Side-chain preferences of a nanobody directed at a DUF2203 domain-containing protein

The starting design was a 113-residue nanobody (VHH) modelled against a DUF2203 domain-containing protein from a Gammaproteobacteria bacterium. All structures were computed, and every statement about binding rests on an assessment of those predicted interfaces, with nothing measured.

Target sequence: MNTRSEPLNHTVIHIGAESRYFTLAEAQALLPVLRKISRESQRLLAPVQDDLSHAIPGSREHAVLQQEYARLVQAWKQKMERLGVETRSLWNVDLHTGDGCLCWRFPEHSILYWHAADEDCSNRRPLQQVIEEHDPDWVGI

Starting nanobody: QVQLVESGGGLVQPGRSLRLSCAASGYSRRFGYMAWYRQAPGKQRELVASITILGRIKYADSVKGRFTISRDNGKNTVYLQMNSLKPEDTAVYYCNVLRGSYWGQGTQVTVSS

Folding the sequences together gives this model.
């Protein structure tokens, strides 16, 4: 039986390599690092993408470029995973809140969206609306 | 793949008690939100009670004081203790996790003399 009136559980939300959950404040604090890593990865990917647009599909050059592109995408994903965030596609980052995900898409300057656990960033909703509807545990006081 | 296993429904007389359980599995993380909804014949599905992983609880006005939601985080299981049952509580009760993302198949609760 719950014997307390409101805060009933002091389960700690962990941050970093082992973290699975973020508050909004923690997600916003991580954002400069997410943006820096993503800008660096974009600088490496841009010339490969340009070269791919000029290579003949099926050629050896095209295959080598595709392999390099895949390697760079994987490197970006691994850096994101080390920060405890999830990526399902390039530039789309999910920061889990326990009941869904804060959604950030590079190069956005703020975290302003959320989506349900069974959705992805293509179905993301404005964060302010979600806060009003859900009164979630992961926002502020 | 998320799976929800519900149990505890049945036919009971008014004033009696039932306890519903829903064991959730197949999610790579903890279930931060777990809830019970119900749907009576001819009515819209309504929230009965919800509980978050941090222990914040909400109840529908119609069940406050009679129903108690709880969870066992180690088993990813949510419970609904239903005391002082009334005929108006007759409905299919559904387990919900993650803010409507996943639903159980439902368990029938019938309160009849």
């Amino acid at each position: 039986m719950n014997t307390r009136s409101e805060p009933l559980n002091h389960t700690v939300i962990h941050i970093g390599a082992e973290s699975r959950y973020f508050t909004l404040a923690e997600a916003q604090a991580l954002l400069p690092v997410l943006r820096k890593i993503s800008r660096e990865s974009q600088r490496l990917l841009a010339p490969v993408q340009d070269d791919l647009s000029h290579a003949i599909p099926g050629s050896r050059e095209h295959a080598v470029l595709q392999q390099e592109y895949a390697r760079l995408v994987q490197a970006w994903k691994q850096k994101m995973e080390r920060l405890g965030v999830e990526t399902r596609s390039l530039w789309n980052v999910d920061l889990h809140t326990g009941d869904g995900c804060l959604c950030w898409r590079f190069p956005e300057h703020s975290i302003l969206y959320w989506h349900a656990a069974d959705e992805d960033c293509s179905n993301r909703r404005p964060l302010q609306q979600v806060i009003e509807e859900h009164d979630p545990d992961w926002v502020g006081i | 793949q998320v799976q929800l296993v519900e149990s505890g429904g049945g036919l009971v007389q008014p004033g009696r008690s039932l306890r519903l359980s829903c064991a959730a599995s197949g999610y790579s993380r903890r279930f931060g939100y777990m809830a019970w909804y119900r749907q009576a014949p001819g009515k819209q599905r309504e929230l009965v009670a919800s509980i978050t992983i941090l222990g914040r609880i909400k109840y529908a006005d119609s069940v406050k004081g009679r129903f108690t939601i709880s969870r066992d985080n180690g088993k990813n299981t949510v419970y609904l203790q239903m005391n002082s049952l009334k005929p108006e509580d007759t409905a299919v009760y559904y387990c919900n996790v993650l803010r409507g993302s996943y639903w159980g198949q439902g368990t029938q609760v019938t309160v009849s003399s």

Residues are numbered sequentially along each chain, without an antibody numbering scheme. The nanobody used all three CDR loops on a largely acidic, loop-rich surface. In CDR1, Arg29 and Arg30 lay against target Tyr21, Arg29 also reached target His96, and Gly32 made a backbone hydrogen bond with target Gly98. In CDR2, Thr52, Leu54 and Arg56 gathered around target Asp137. In CDR3, Leu98 and Arg99 covered target Asp99, and Ser101 hydrogen-bonded to target Asp118. Each candidate was made from, and compared with, the best design so far, termed the reference.

The first candidate, Arg30Gly in CDR1, was predicted to bind much more tightly. Arg30 had packed against target Tyr21 and hydrogen-bonded to it through the backbone, whereas glycine only grazed target Ser19, Tyr21 and Gly98. The neighbouring binder Arg29 took over the backbone bond to Tyr21, though it lost its own packing there. Since the new residue contributed so little directly, the gain may have come from a more flexible loop settling into a better position. This candidate became the reference.

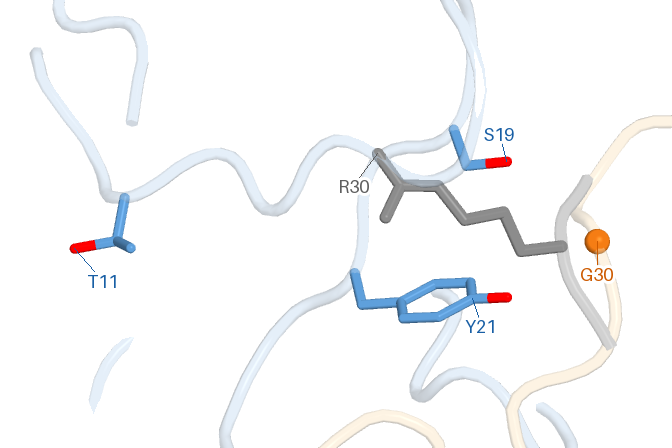
Arg30Gly near target Ser19 and Tyr21, with the old side chain gray, the new one orange and target residues blue, as in all close-ups. Only one of the repeated predictions is pictured each time, with dashes for its possible hydrogen bonds; the description keeps to bonds found in a majority of the models.

Leu98Asn in CDR3 greatly reduced predicted binding. Asparagine packed against target Asp99 and Ala117 just as leucine had, but the pose shifted. The contacts alone did not explain the loss, although a polar amide may be a poor substitute for a hydrophobic side chain beside the alanine methyl group.

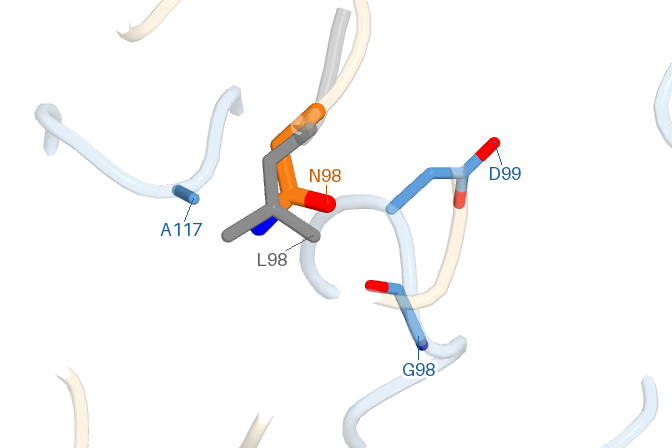
Leu98Asn beside target Gly98, Asp99 and Ala117.

When Leu98Asn was combined with Arg99His, predicted affinity decreased. Binder Arg99 had formed a salt bridge with target Asp99, hydrogen-bonded to the backbone of target His134 and packed on Trp114. Histidine retained only a hydrogen bond to Asp99 and packing on Asp99 and His134. The pose shifted, and binder Arg29 gave up its hydrogen bonds to target Tyr21 and His96 for a salt bridge with Asp94, close to the like-charged Arg88. Why the pair cost less than Leu98Asn alone was unclear.

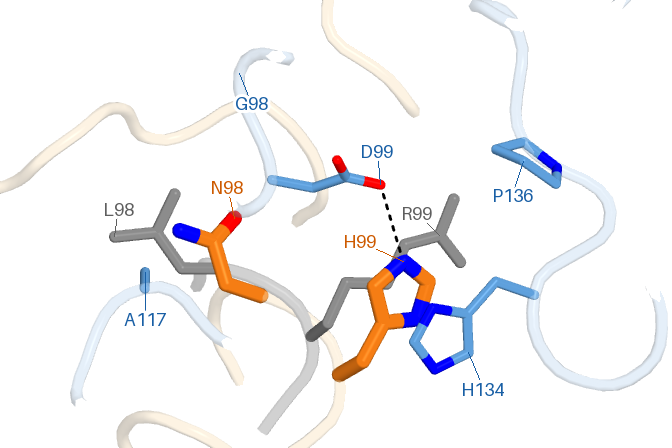
Leu98Asn and Arg99His with target Asp99, Ala117 and His134.

Pairing Phe31Leu in CDR1 with Leu54Phe in CDR2 had a strongly negative predicted effect. Position 31 made only glancing contact before and after. Phe54 extended the packing of leucine from target Asp137 to Thr23, Trp138 and Ile141, but the pose shifted and the backbone bond to target Tyr21 passed from binder Arg29 to Gly30. Broader contact thus did not ensure a better interface, although the loss could not be assigned to either mutation.

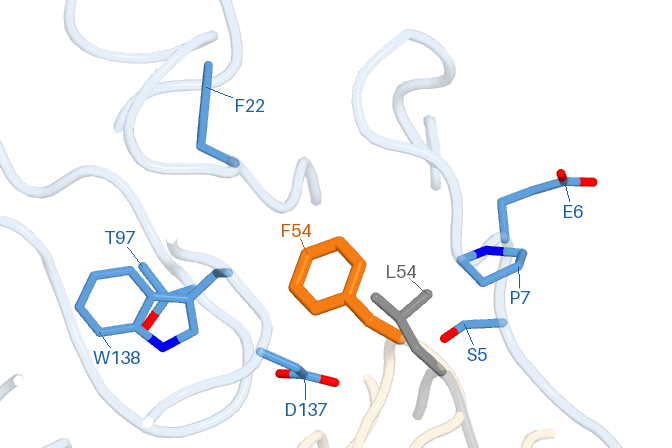
Leu54Phe near target Phe22, Asp137 and Trp138.

With Arg99His alone, the nanobody was predicted to bind more weakly. Histidine again hydrogen-bonded to target Asp99, but the salt bridge, the bond to the His134 backbone and the packing on Trp114 disappeared. A shorter, mostly neutral side chain apparently could not span the site as arginine did.

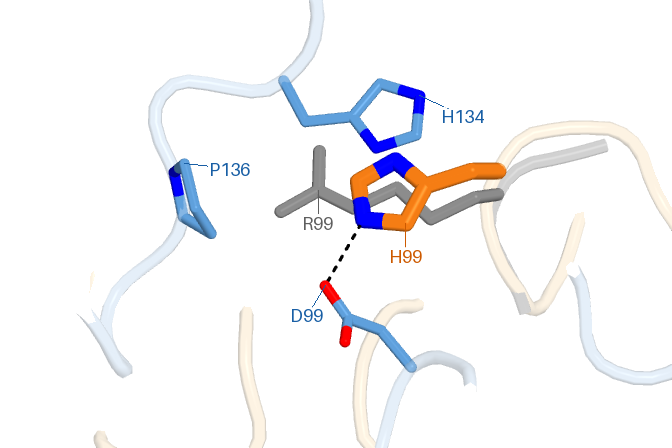
Arg99His beside target Asp99, His134 and Pro136.

Ile53Leu in CDR2 lowered predicted affinity. Isoleucine had packed on target Ile15 and Tyr21, while leucine reached only Tyr21. As the two are isomers, the position of the branch probably mattered for this hydrophobic contact.

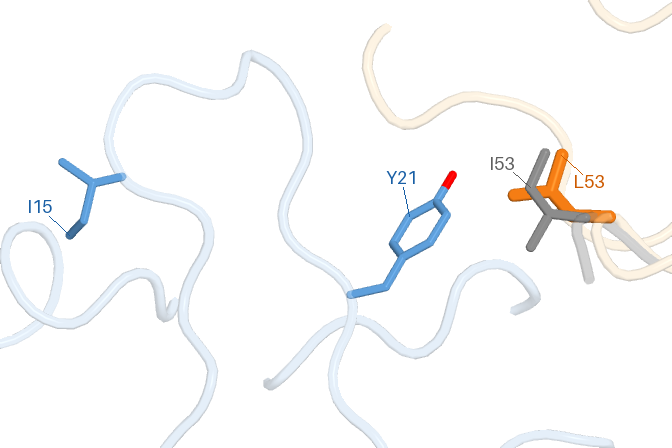
Ile53Leu with target Ile15 and Tyr21.

Predicted binding was sharply reduced by Arg99Tyr. The complex could no longer be modelled with confidence, so no new contacts could be described. Like histidine, tyrosine lacks the flexible reach and dependable positive charge with which arginine had presumably linked target Asp99 and His134.

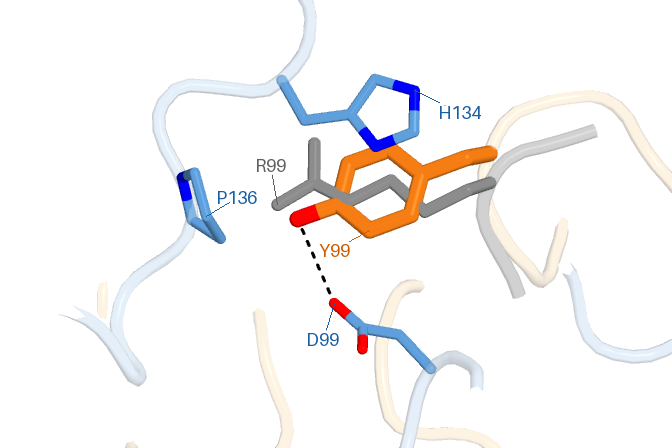
Arg99Tyr near target Asp99, His134 and Pro136.

The candidate carrying Gly32Glu and Tyr102Gly was predicted to bind far more weakly, and its placement was uncertain. Binder Gly32 had lain backbone to backbone with target Gly98, where a glutamate could add both crowding and negative charge near Asp99. Glycine at 102 removed the CDR3 ring that had packed on target Asp118. Either change might have been responsible.

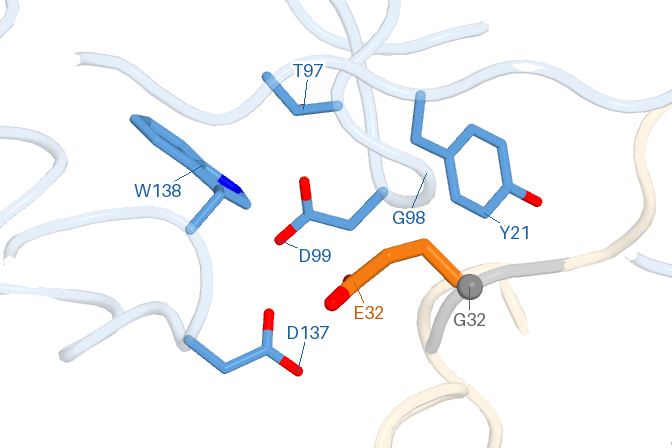
Gly32Glu, laid onto the reference pose, near target Tyr21, Gly98 and Asp99.

For Tyr27Ile with Leu98Ile, the predicted effect was strongly negative, and no reliable pose emerged. Binder Tyr27 in CDR1 and Leu98 in CDR3 had both packed on target Ala117, with Leu98 also touching Asp99. Two β-branched replacements may have fitted this shared patch poorly, but their effects were not separated.

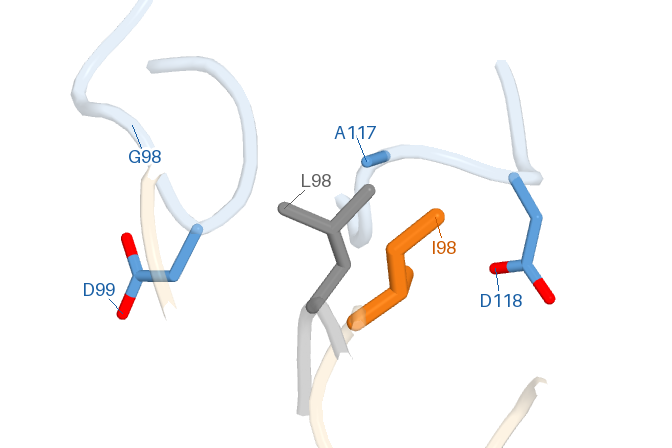
Leu98Ile near target Asp99, Ala117 and Asp118.

Leu54Arg together with Arg56Val in CDR2 increased predicted affinity. Leu54 had only packed on target Asp137, whereas arginine formed a salt bridge with it and also reached Ile141. Val56 kept the packing on Asp137 but lost the hydrogen bonds of Arg56 to the backbone of target Asp135 and Pro136. The positive charge had in effect moved to a position where it paired with the aspartate, a plausible but untested source of the gain. Both mutations entered the reference.

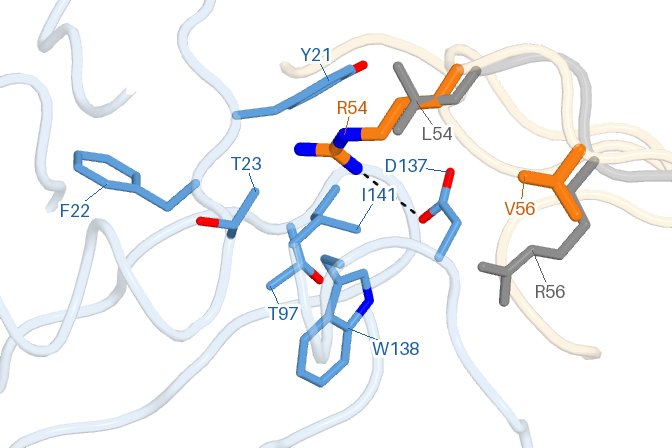
Leu54Arg and Arg56Val with target Thr23, Asp137 and Ile141.

On this new reference, Leu98Asn with Arg99His reduced predicted binding. Asn98 lost contact with target Ala117, and His99 retained only packing on target His134. The pose shifted, and binder Ser101 left target Asp118. New hydrogen bonds from binder Arg29 and Arg54 to the target backbone evidently did not make up for the loosened CDR3.

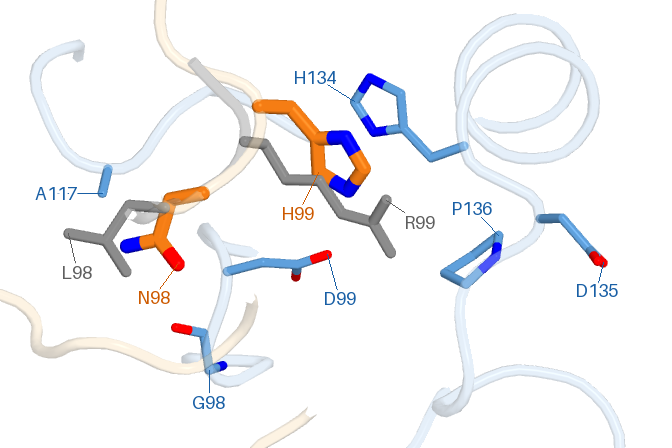
Leu98Asn and Arg99His near target Asp99, Ala117 and His134.

Arg99His by itself also decreased predicted affinity in this background. The salt bridge to target Asp99 again became a hydrogen bond, and the bond to the His134 backbone was lost. Binder Lys58 gained a hydrogen bond to the backbone of target Asp135, which was apparently too little to compensate.

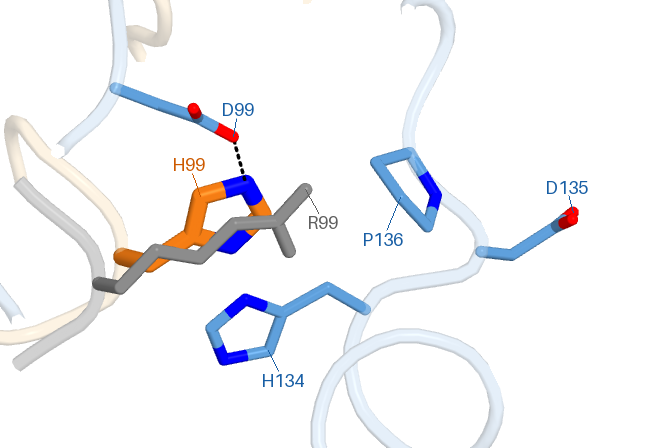
Arg99His with target Asp99, His134 and Asp135.

Arg54Asn combined with Ser101Trp was predicted to bind much more weakly and gave no dependable model of the complex. Asparagine could not preserve the salt bridge to target Asp137, and tryptophan put a bulky ring where a small hydroxyl had bonded to target Asp118. The pair altered contacts in both CDR2 and CDR3, leaving the individual costs unknown.

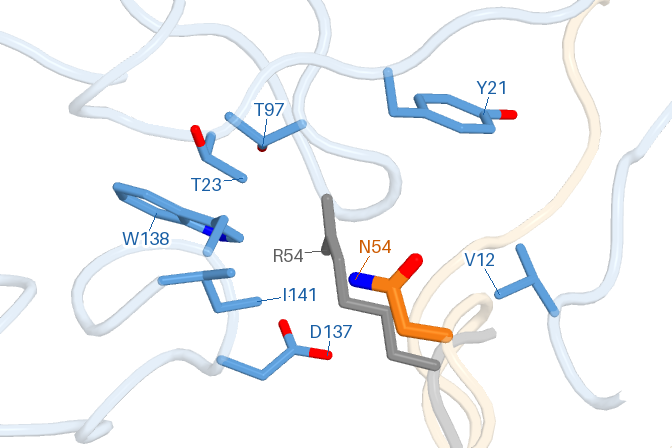
Arg54Asn near target Asp137, Trp138 and Ile141.

Phe31Val with Ser101Tyr caused a large decrease in predicted affinity, again without a trustworthy pose. Binder Phe31 had only brushed target Tyr21 and Gly98, although it may have supported the shape of CDR1. Tyrosine at 101 kept a hydroxyl but probably held it too far out to reproduce the bond from serine to target Asp118.

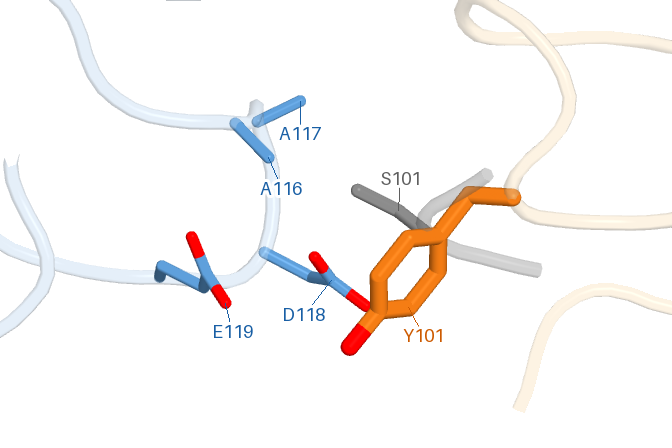
Ser101Tyr beside target Ala117, Asp118 and Glu119.

With Arg29Phe and Val56Lys, predicted binding was improved. Phe29 kept the backbone bond to target Tyr21 and packed on Glu86 and His96, giving up the salt bridge and hydrogen bond that arginine had made to them. Lys56 still packed on target Asp137 and added a salt bridge and a hydrogen bond to the backbone at Asp135. Elsewhere, binder Arg54 gained a backbone bond to Asp137, Lys58 packed on Asp135, and Arg99 regained contact with target Trp114. Aromatic packing and added charge complementarity may both have helped, and the two mutations were carried forward.

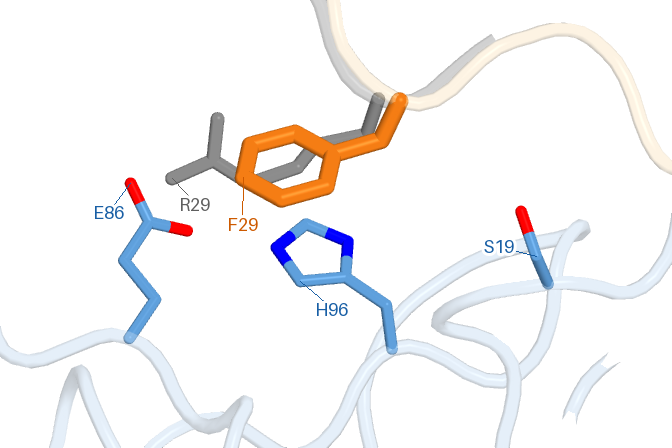
Arg29Phe with target Ser19, Glu86 and His96.

The predicted effect of Phe29Ile was strongly negative, and the nanobody could not be placed with any certainty. Hydrophobicity alone therefore seemed insufficient. Phenylalanine and arginine had both reached target Glu86 and His96 with planar groups, which the shorter, β-branched isoleucine lacks.

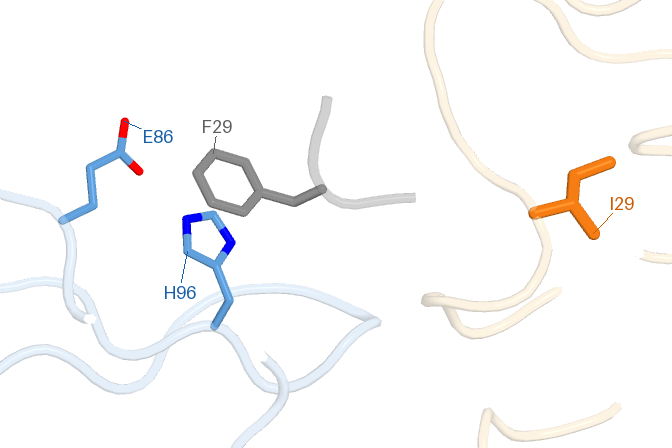
Phe29Ile, laid onto the reference pose, beside target Glu86 and His96.

Tyr33Arg with Ser101Asn greatly reduced predicted binding. Binder Tyr33 in CDR1 had packed on target Asp99, which arginine scarcely reached despite its complementary charge. Asn101 made no consistent contact with the target, so the hydrogen bond and packing at Asp118 were lost. Either loss could have contributed.

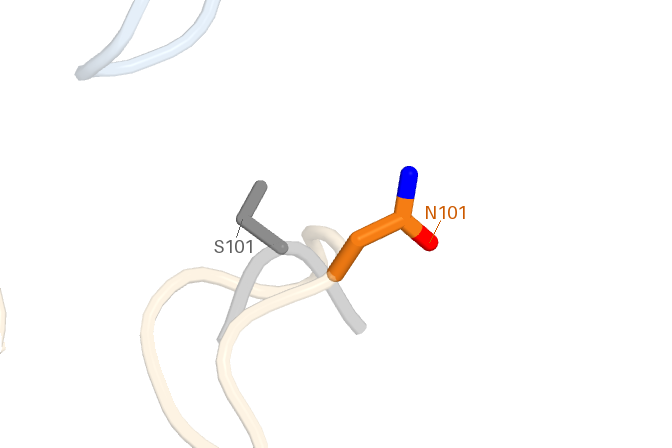
Ser101Asn, with the reference binder laid onto the new pose and no target residue near enough to be drawn.

The best design overall was the candidate that introduced Arg29Phe and Val56Lys. It differed from the start by Arg29Phe, Arg30Gly, Leu54Arg and Arg56Lys, had a confidently modelled interface and was predicted to bind much more tightly.

Final nanobody: QVQLVESGGGLVQPGRSLRLSCAASGYSFGFGYMAWYRQAPGKQRELVASITIRGKIKYADSVKGRFTISRDNGKNTVYLQMNSLKPEDTAVYYCNVLRGSYWGQGTQVTVSS

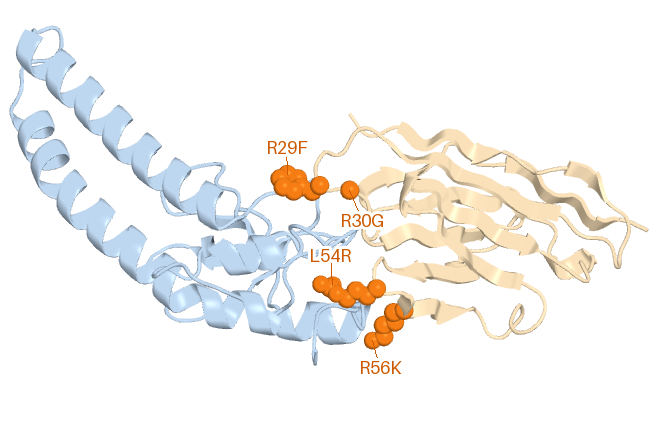
The final complex, with the target pale blue, the binder pale orange and side chains that differ from the start shown as orange spheres.

Taken together, the predictions favored positive charges placed to pair with particular target aspartates: binder Arg99 with Asp99 and, on the evidence of paired mutations, Arg54 with Asp137 and Lys56 with Asp135. They also favored glycine at binder position 30, a planar side chain such as phenylalanine at 29 against target His96, isoleucine at 53 against Tyr21, and leucine at 98 against Ala117. Binder Gly32, Ser101 and the tyrosines at 27, 33 and 102 appeared worth keeping, although they were changed only in pairs. The changes to avoid were histidine or tyrosine at binder position 99, asparagine at 98, leucine at 53, isoleucine at 29 and, less certainly, larger side chains at 32 and 101.